A glutamate sat in the middle of a helix on the DUF1905 domain-containing protein from Methylophilus, with an aspartate beside it and nonpolar side chains nearby. This was the surface facing our binder, a 120-residue nanobody.

Target sequence: MDGLSYSFNDVIKLWVGSKSTWHYVSLPLAMSDEIHTLSQYHQTKRRGWGAVKVDVAVQGQQWQTSIFPAFEDGRYALFLKADIRKQLGIAAGSEIAVTLTLLW

Starting nanobody: QVQLVESGGGMVQPGGSLRLSCAASGFTISDSFMSWVRRAPGKGPEWVSSILSLSGVPLYADSVKGRFTISRDNAKNTLYLQMNSLKPEDTALYYCAKRYYIDGRRKYDWGQGTQVTVSS

Predicted starting complex, target first:
């Protein structure tokens, strides 16, 4: 089931946790619903918190990570690590175009 | 208002083929996760096939893979199920279903179903 790709735009937001602050973008609801359905269909092994492995492309850079079902309405979040943000010159408030490719 | 009307059922011998249709109104079929579900006599509902709205990727239950094909015609707002190599165990009332969400809970709109009978 590899090779399925999804693209969306979002503005980077902050999630303040008890021990850290995370930068993230959220996937649209319809896209999240479809990814969730595919995860269940393939019985993809979960990586804690319902994670889905993806290849991410933003501004010509690619890396692998996981997205998480982080919202009550079922939307996934993509968290953006500090090294990636520094490399891309992006921060909270930046709008980015994201392409995800499912890795299962 | 959402309406789903199934058709194309009938009696067929084992090994035969049928194409089921589901005419949709009140919504655009390509915007929704669409499914076929069947209910055999004396049994509960069994998921058969779905088509994903965004990617158009078809999904199948193991019992029908390689024999059934789900598709949609967006211009006609119609969902199809091509059923080949039919077996007696495929005998069931076949329903078309549209998934939607209320307060994060998954819900379905259903048609009235179309009967498929596979017998010698």
């Amino acid at each position: 089931m590899d090779g399925l790709s999804y693209s969306f735009n979002d503005v980077i937001k902050l999630w303040v946790g008890s021990k850290s602050t995370w930068h993230y973008v959220s996937l649209p609801l319809a896209m999240s619903d479809e990814i969730h359905t595919l995860s269940q269909y393939h019985q993809t092994k979960r990586r804690g918190w319902g994670a889905v492995k993806v290849d991410v492309a933003v501004q010509g850079q690619q890396w692998q990570t996981s997205i998480f079902p982080a919202f009550e309405d079922g939307r996934y979040a993509l968290f953006l690590k500090a090294d990636i943000r520094k490399q891309l010159g992006i921060a909270a408030g930046s709008e980015i175009a994201v392409t995800l490719t499912l890795l299962w | 208002q959402v309406q789903l009307v199934e058709s194309g059922g009938g009696m067929v011998q084992p090994g035969g083929s049928l194409r089921l249709s589901c005419a949709a109104s009140g919504f655009t079929i390509s915007d929704s996760f669409m499914s076929w579900v069947r209910r055999a006599p004396g049994k509960g509902p069994e998921w058969v096939s779905s088509i994903l709205s965004l990617s158009g990727v078809p999904l199948y239950a193991d019992s029908v893979k390689g024999r059934f094909t789900i598709s949609r015609d967006n211009a006609k707002n119609t969902l199809y199920l091509q059923m080949n190599s039919l077996k007696p165990e495929d005998t069931a009332l076949y329903y078309c279903a549209k998934r939607y969400y209320i307060d994060g809970r998954r819900k379905y709109d259903w048609g009235q179903g179309t009967q498929v009978t596979v017998s010698s």

Nothing here was measured: every structure and outcome was computed. Numbering runs sequentially along each chain, not by an antibody scheme.

In the starting model, the binder's CDR2 loop held that glutamate, Glu34, through hydrogen bonds from Leu54 and Ser55, with Leu52 resting alongside. From CDR3, Arg99 formed a salt bridge with target Asp33. Farther along the helix, binder Trp47, Leu59 and Tyr60 met target Tyr41.

The first mutant, p.Leu59Tyr, replaced the CDR2 leucine that lay against target Tyr41. Judged against the starting design, its predicted hold was far looser. No reliable binding pose emerged, so one can only suspect that a rigid ring fitted poorly beside Tyr41.

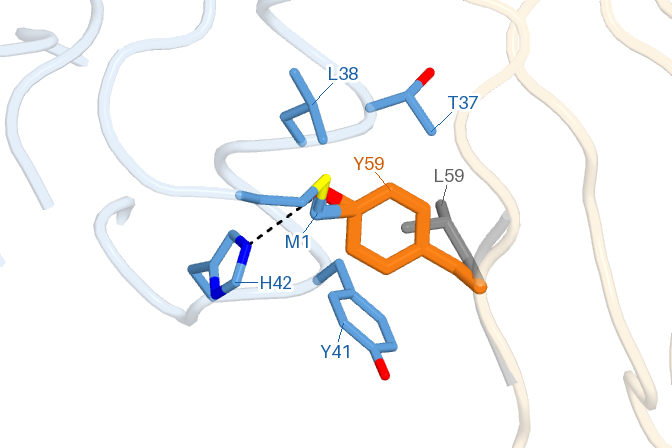
The p.Leu59Tyr mutation, with the old side chain gray, the new one orange, and target residues including Leu38 and Tyr41 blue. In every panel, a dashed line is a polar contact in that particular model; the text follows the consensus of the predictions, so the two can differ.

Next, p.Ser55His changed the serine that hydrogen-bonded to target Glu34 through both backbone and side chain. It was likely a setback. The model could not place this mutant with confidence, but a small hydroxyl plausibly suited the carboxylate better than an imidazole did.

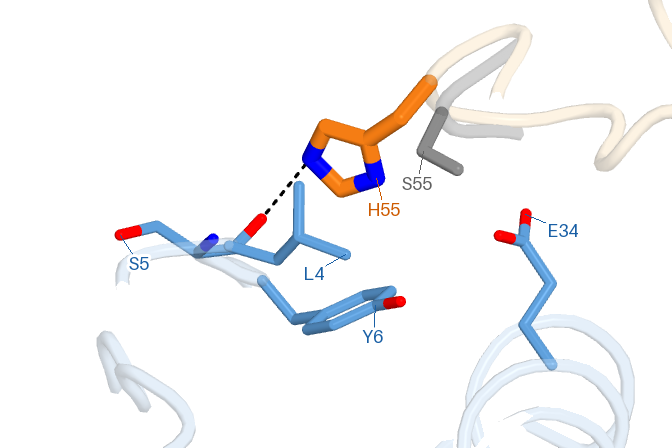
The p.Ser55His mutation beside target Leu4, Tyr6 and Glu34.

In CDR3, p.Tyr101Phe removed the hydroxyl from a ring that leaned on target Asp33 and hydrogen-bonded to it. This mutant was predicted to bind better and became the current lead. Phe101 lost the hydrogen bond but stayed against Asp33 and reached target Leu29, while binder Leu54 let go of target Ala30. A purely nonpolar ring may have been the better neighbor for Leu29.

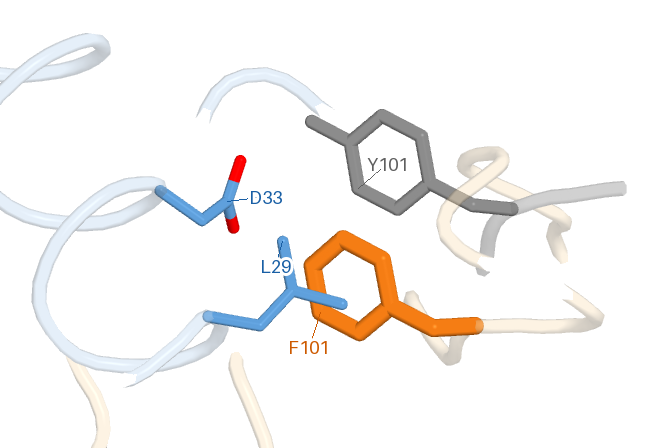
The p.Tyr101Phe mutation with target Leu29 and Asp33.

A double mutant combined p.Leu59Met, at the contact with target Tyr41, and p.Gly104Ile, at a CDR3 glycine that grazed target Asp73. With the current lead as the baseline, the pair lowered predicted affinity. Met59 touched target Thr37 as well as Tyr41, and Ile104 lay against target Glu72 and Asp73. These added contacts did not explain the decline, and neither mutation could be singled out.

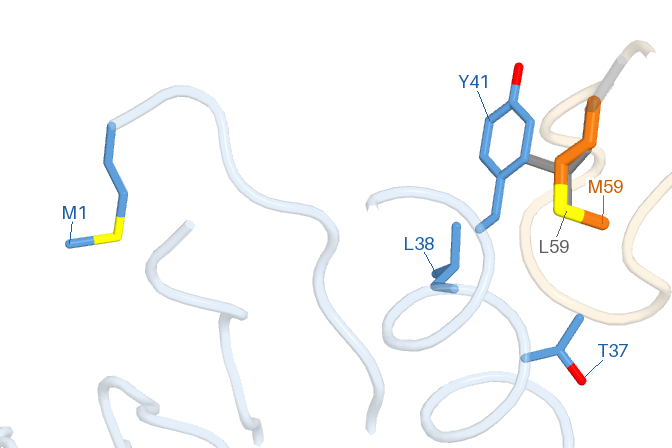
The p.Leu59Met mutation near target Thr37, Leu38 and Tyr41.

Back in CDR2, p.Leu54Phe enlarged a side chain nestled among target Tyr6, Met31 and Glu34. Its modelled hold was firmer than the current lead's, and it was carried forward. Phe54 kept those contacts and the backbone hydrogen bond to Glu34, and it regained target Ala30. Binder Ser53 also picked up a hydrogen bond to Glu34. The larger ring probably filled this mostly nonpolar patch more fully.

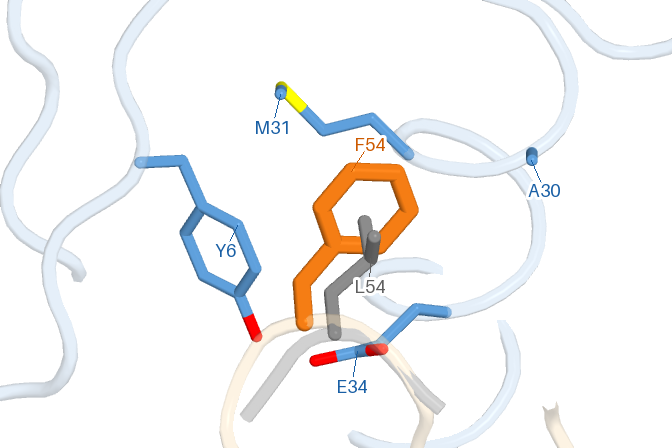
The p.Leu54Phe mutation among target Tyr6, Ala30, Met31 and Glu34.

In CDR1, p.Phe33Gln swapped a ring resting on target Thr37 for a polar amide. It was likely a wash, and the lead stayed unchanged. Gln33 only brushed target Asp33 and Thr37, and binder Ser53 lost its new hydrogen bond. Apparently neither that bond nor the ring was essential.

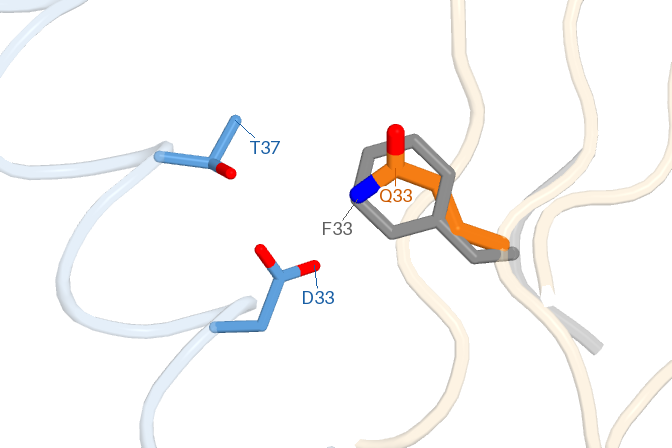
The p.Phe33Gln mutation with target Asp33 and Thr37.

Then p.Ser53Tyr altered that serine itself, which in the current lead bonded to target Glu34 through backbone and side chain. The mutant was predicted to bind far worse. Tyr53 kept only the backbone bond and settled against target Ala30. So modest a change in contacts hardly explained the drop, though a stiff aromatic ring may have been awkward in this loop.

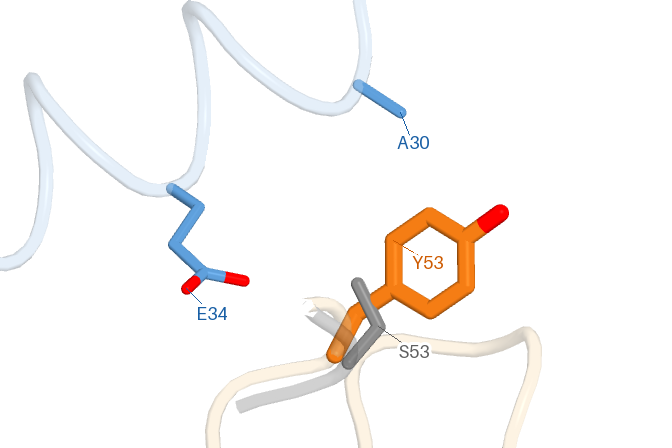
The p.Ser53Tyr mutation with target Ala30 and Glu34.

Another mutant changed the same serine with p.Ser53Arg and added p.Arg106Lys, at a CDR3 salt bridge to target Asp33, plus p.Thr28Ser and p.Tyr108Asp, at positions without lasting target contact. Together they raised predicted affinity above the current lead's, and all four were kept. Lys106 preserved the salt bridge, while binder Arg99 lost a hydrogen bond to target Thr37. Arg53 made the same contacts that tyrosine had. A flexible, positive side chain might have suited this acidic stretch better, but the gain belonged to the whole set.

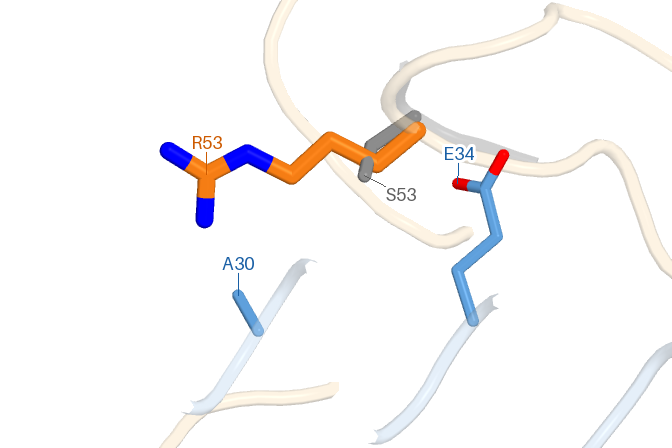
The p.Ser53Arg mutation with target Ala30 and Glu34.

With p.Gly104Glu, an acid replaced the glycine that now skimmed target Leu29 and Asp73. Against the current lead, the expected hold was far looser. There was no trustworthy pose to inspect. Repulsion from Asp73 was one possible cause, and the loss of glycine's backbone freedom was another.

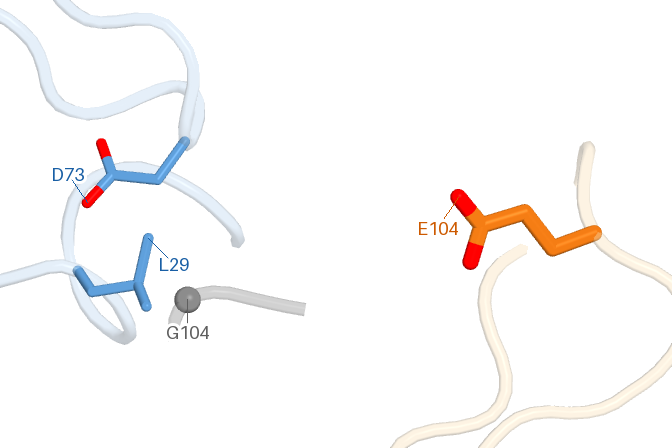
The p.Gly104Glu mutant laid onto the earlier design's pose, near target Leu29 and Asp73.

The next mutant carried p.Phe33Leu, at the contact with target Thr37, along with p.Ser32Tyr, p.Gly56Ser and p.Asp103Gly, where the old residues had no regular partner on the target. The combination was likely a major setback. It yielded no dependable model of the complex, and the blame could not be divided among the four.

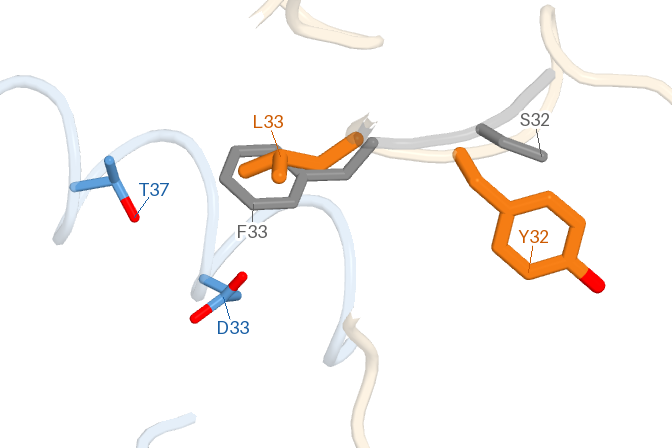
The p.Phe33Leu and p.Ser32Tyr mutations laid onto the earlier design's pose, with target Asp33 and Thr37.

The pair p.Ser55Thr and p.Gly104Ala added a methyl group at each position. Ser55 had touched target Leu4 while bonding to Glu34, and Gly104 had lightly met target Leu29 and Asp73. This mutant was computed to bind far worse, and its placement was uncertain. Crowding near Glu34 or strain in CDR3 could have been responsible.

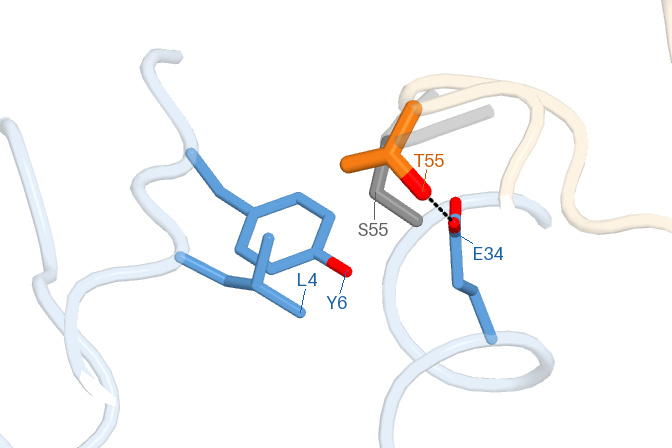
The p.Ser55Thr mutation with target Leu4, Tyr6 and Glu34.

Two earlier mutations then returned together: p.Phe33Gln, removing the ring on target Thr37, and p.Asp103Gly, removing a CDR3 acid with no stable contact. They raised predicted affinity over the baseline, and this mutant became the current lead. Gln33 again just brushed target Asp33 and Thr37, and Gly103 found no regular partner, so contacts did not explain the gain. Less negative charge or a freer loop might have helped, but p.Asp103Gly was never tested alone.

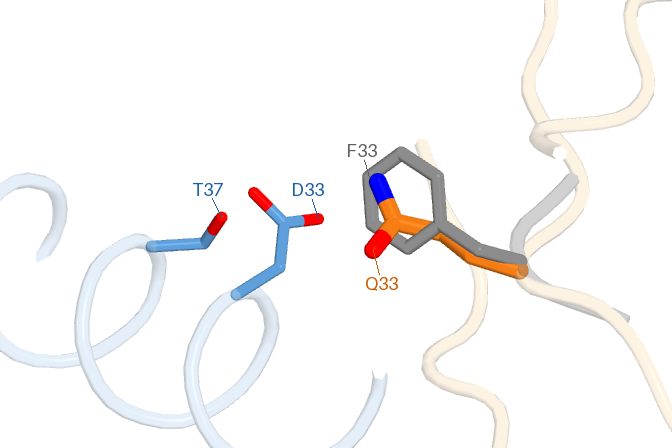
The p.Phe33Gln mutation beside target Asp33 and Thr37.

A further mutant revisited that light contact with p.Gln33His and the salt bridge to target Asp33 with p.Lys106Arg. It also carried p.Ile29Val and p.Ser32Tyr, at CDR1 positions off the interface. Its modelled hold was neither firmer nor looser than the current lead's, and it was set aside. His33 touched as lightly as glutamine had, Arg106 only grazed Asp33, and Val29 and Tyr32 made no lasting contact. These positions seemed to tolerate the swaps, unless opposing effects cancelled.

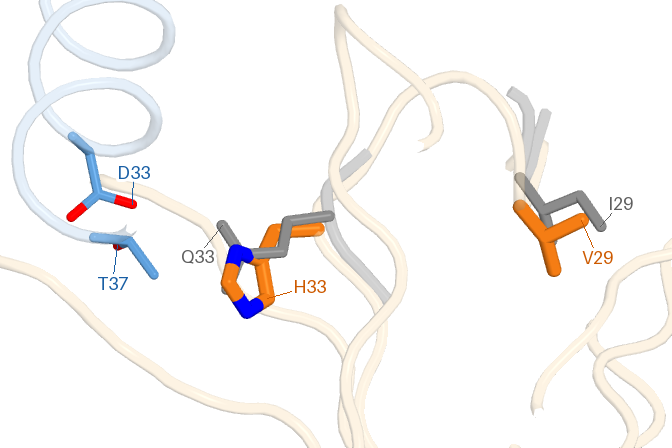
The p.Gln33His and p.Ile29Val mutations with target Asp33 and Thr37.

In CDR3, p.Phe101Leu replaced the ring that by now spanned target Leu29, Ala30 and Asp33. The prediction was a large setback. Leu101 kept Asp33 but traded Leu29 and Ala30 for target His36. Elsewhere, binder Gln33 and Leu52 engaged target Thr37, and binder Val57 left target Leu4. At target Tyr41, binder Tyr60 lost its backbone hydrogen bond, and binder Lys65 switched from packing to hydrogen bonding. Such widespread changes suggested that the ring had helped seat the whole nanobody.

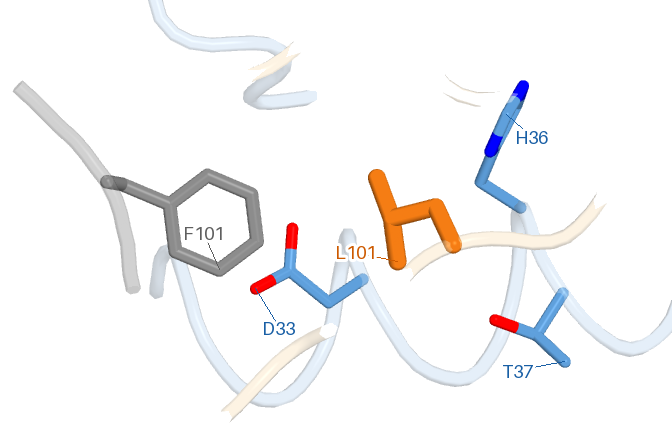
The p.Phe101Leu mutation with the old binder laid onto the new pose, near target Asp33, His36 and Thr37.

Another set reached into two loops. In CDR2, p.Leu52Arg changed a leucine lying on target Glu34 and Leu38, and p.Phe54Met changed the ring beside target Tyr6 and Met31. In CDR3, p.Gly104Arg replaced the glycine near target Asp73, and p.Lys106Tyr replaced a charged partner of target Asp33. The mutant was expected to bind far worse, and no convincing pose was found. Disturbed nonpolar packing and the missing salt bridge were both plausible causes.

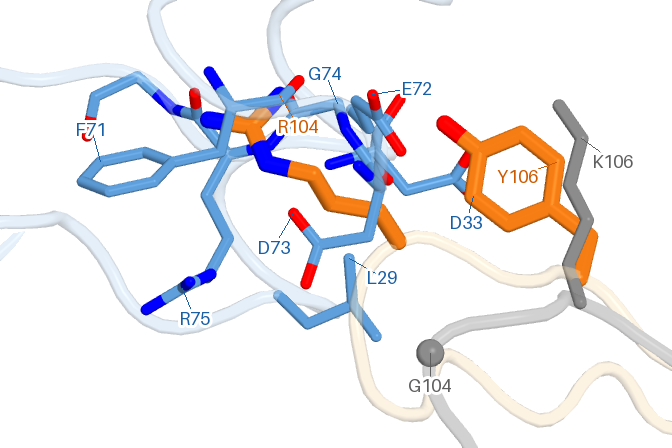
The p.Lys106Tyr and p.Gly104Arg mutations laid onto the earlier design's pose, with target Leu29, Asp33 and Phe71 through Tyr76.

The mutation p.Gln33Leu, at the faint contact with target Asp33 and Thr37, was paired with p.Gly56Ser, at a CDR2 glycine without a regular target partner. Relative to the current lead, they sharply lowered predicted affinity, leaving the pose unresolved. Leu33 and Ser56 had also appeared together in an earlier mutant that fared badly. The CDR2 turn may have needed its glycine, but the two changes were never separated.

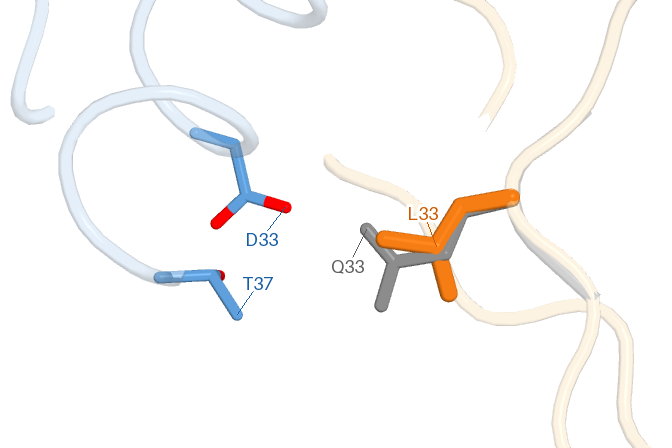
The p.Gln33Leu mutation laid onto the earlier design's pose, with target Asp33 and Thr37.

The best design overall was therefore the lead that emerged from p.Phe33Gln and p.Asp103Gly. It also carried p.Thr28Ser, p.Ser53Arg, p.Leu54Phe, p.Tyr101Phe, p.Arg106Lys and p.Tyr108Asp. It was predicted to bind far better than the start, through a confidently modelled interface.

Final nanobody: QVQLVESGGGMVQPGGSLRLSCAASGFSISDSQMSWVRRAPGKGPEWVSSILRFSGVPLYADSVKGRFTISRDNAKNTLYLQMNSLKPEDTALYYCAKRYFIGGRKKDDWGQGTQVTVSS

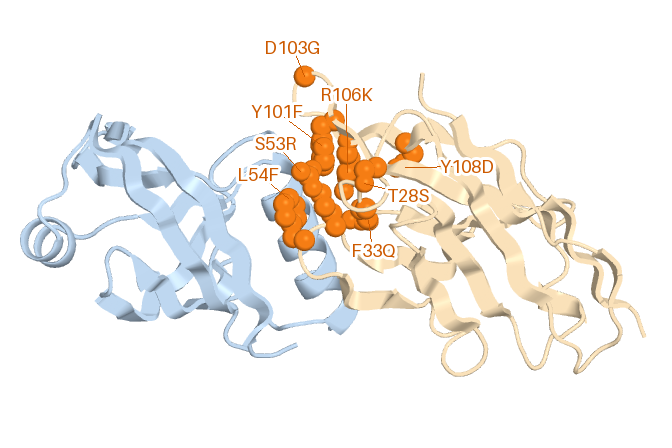
The final complex, with the target pale blue, the binder pale orange, and side chains that differ from the start as orange spheres.

For this target, the predictions favored phenylalanine at binder positions 54 and 101, covering the nonpolar surface of target Tyr6, Leu29, Ala30 and Met31. Around target Glu34, they favored backbone hydrogen bonds from binder residues 53 to 55, with a small serine at 55 and Leu52 alongside. Positive side chains at binder positions 99 and 106 met target Asp33, while binder Trp47, Leu59, Lys65 and the Tyr60 backbone held target Tyr41.

On the binder, the predictions argued against tyrosine at 53 or 59, histidine at 55, leucine at 101 and glutamate at 104. Every mutant that replaced Gly56 or Gly104, or put leucine at 33, also fared worse, though nearly all of that evidence came from combined mutations.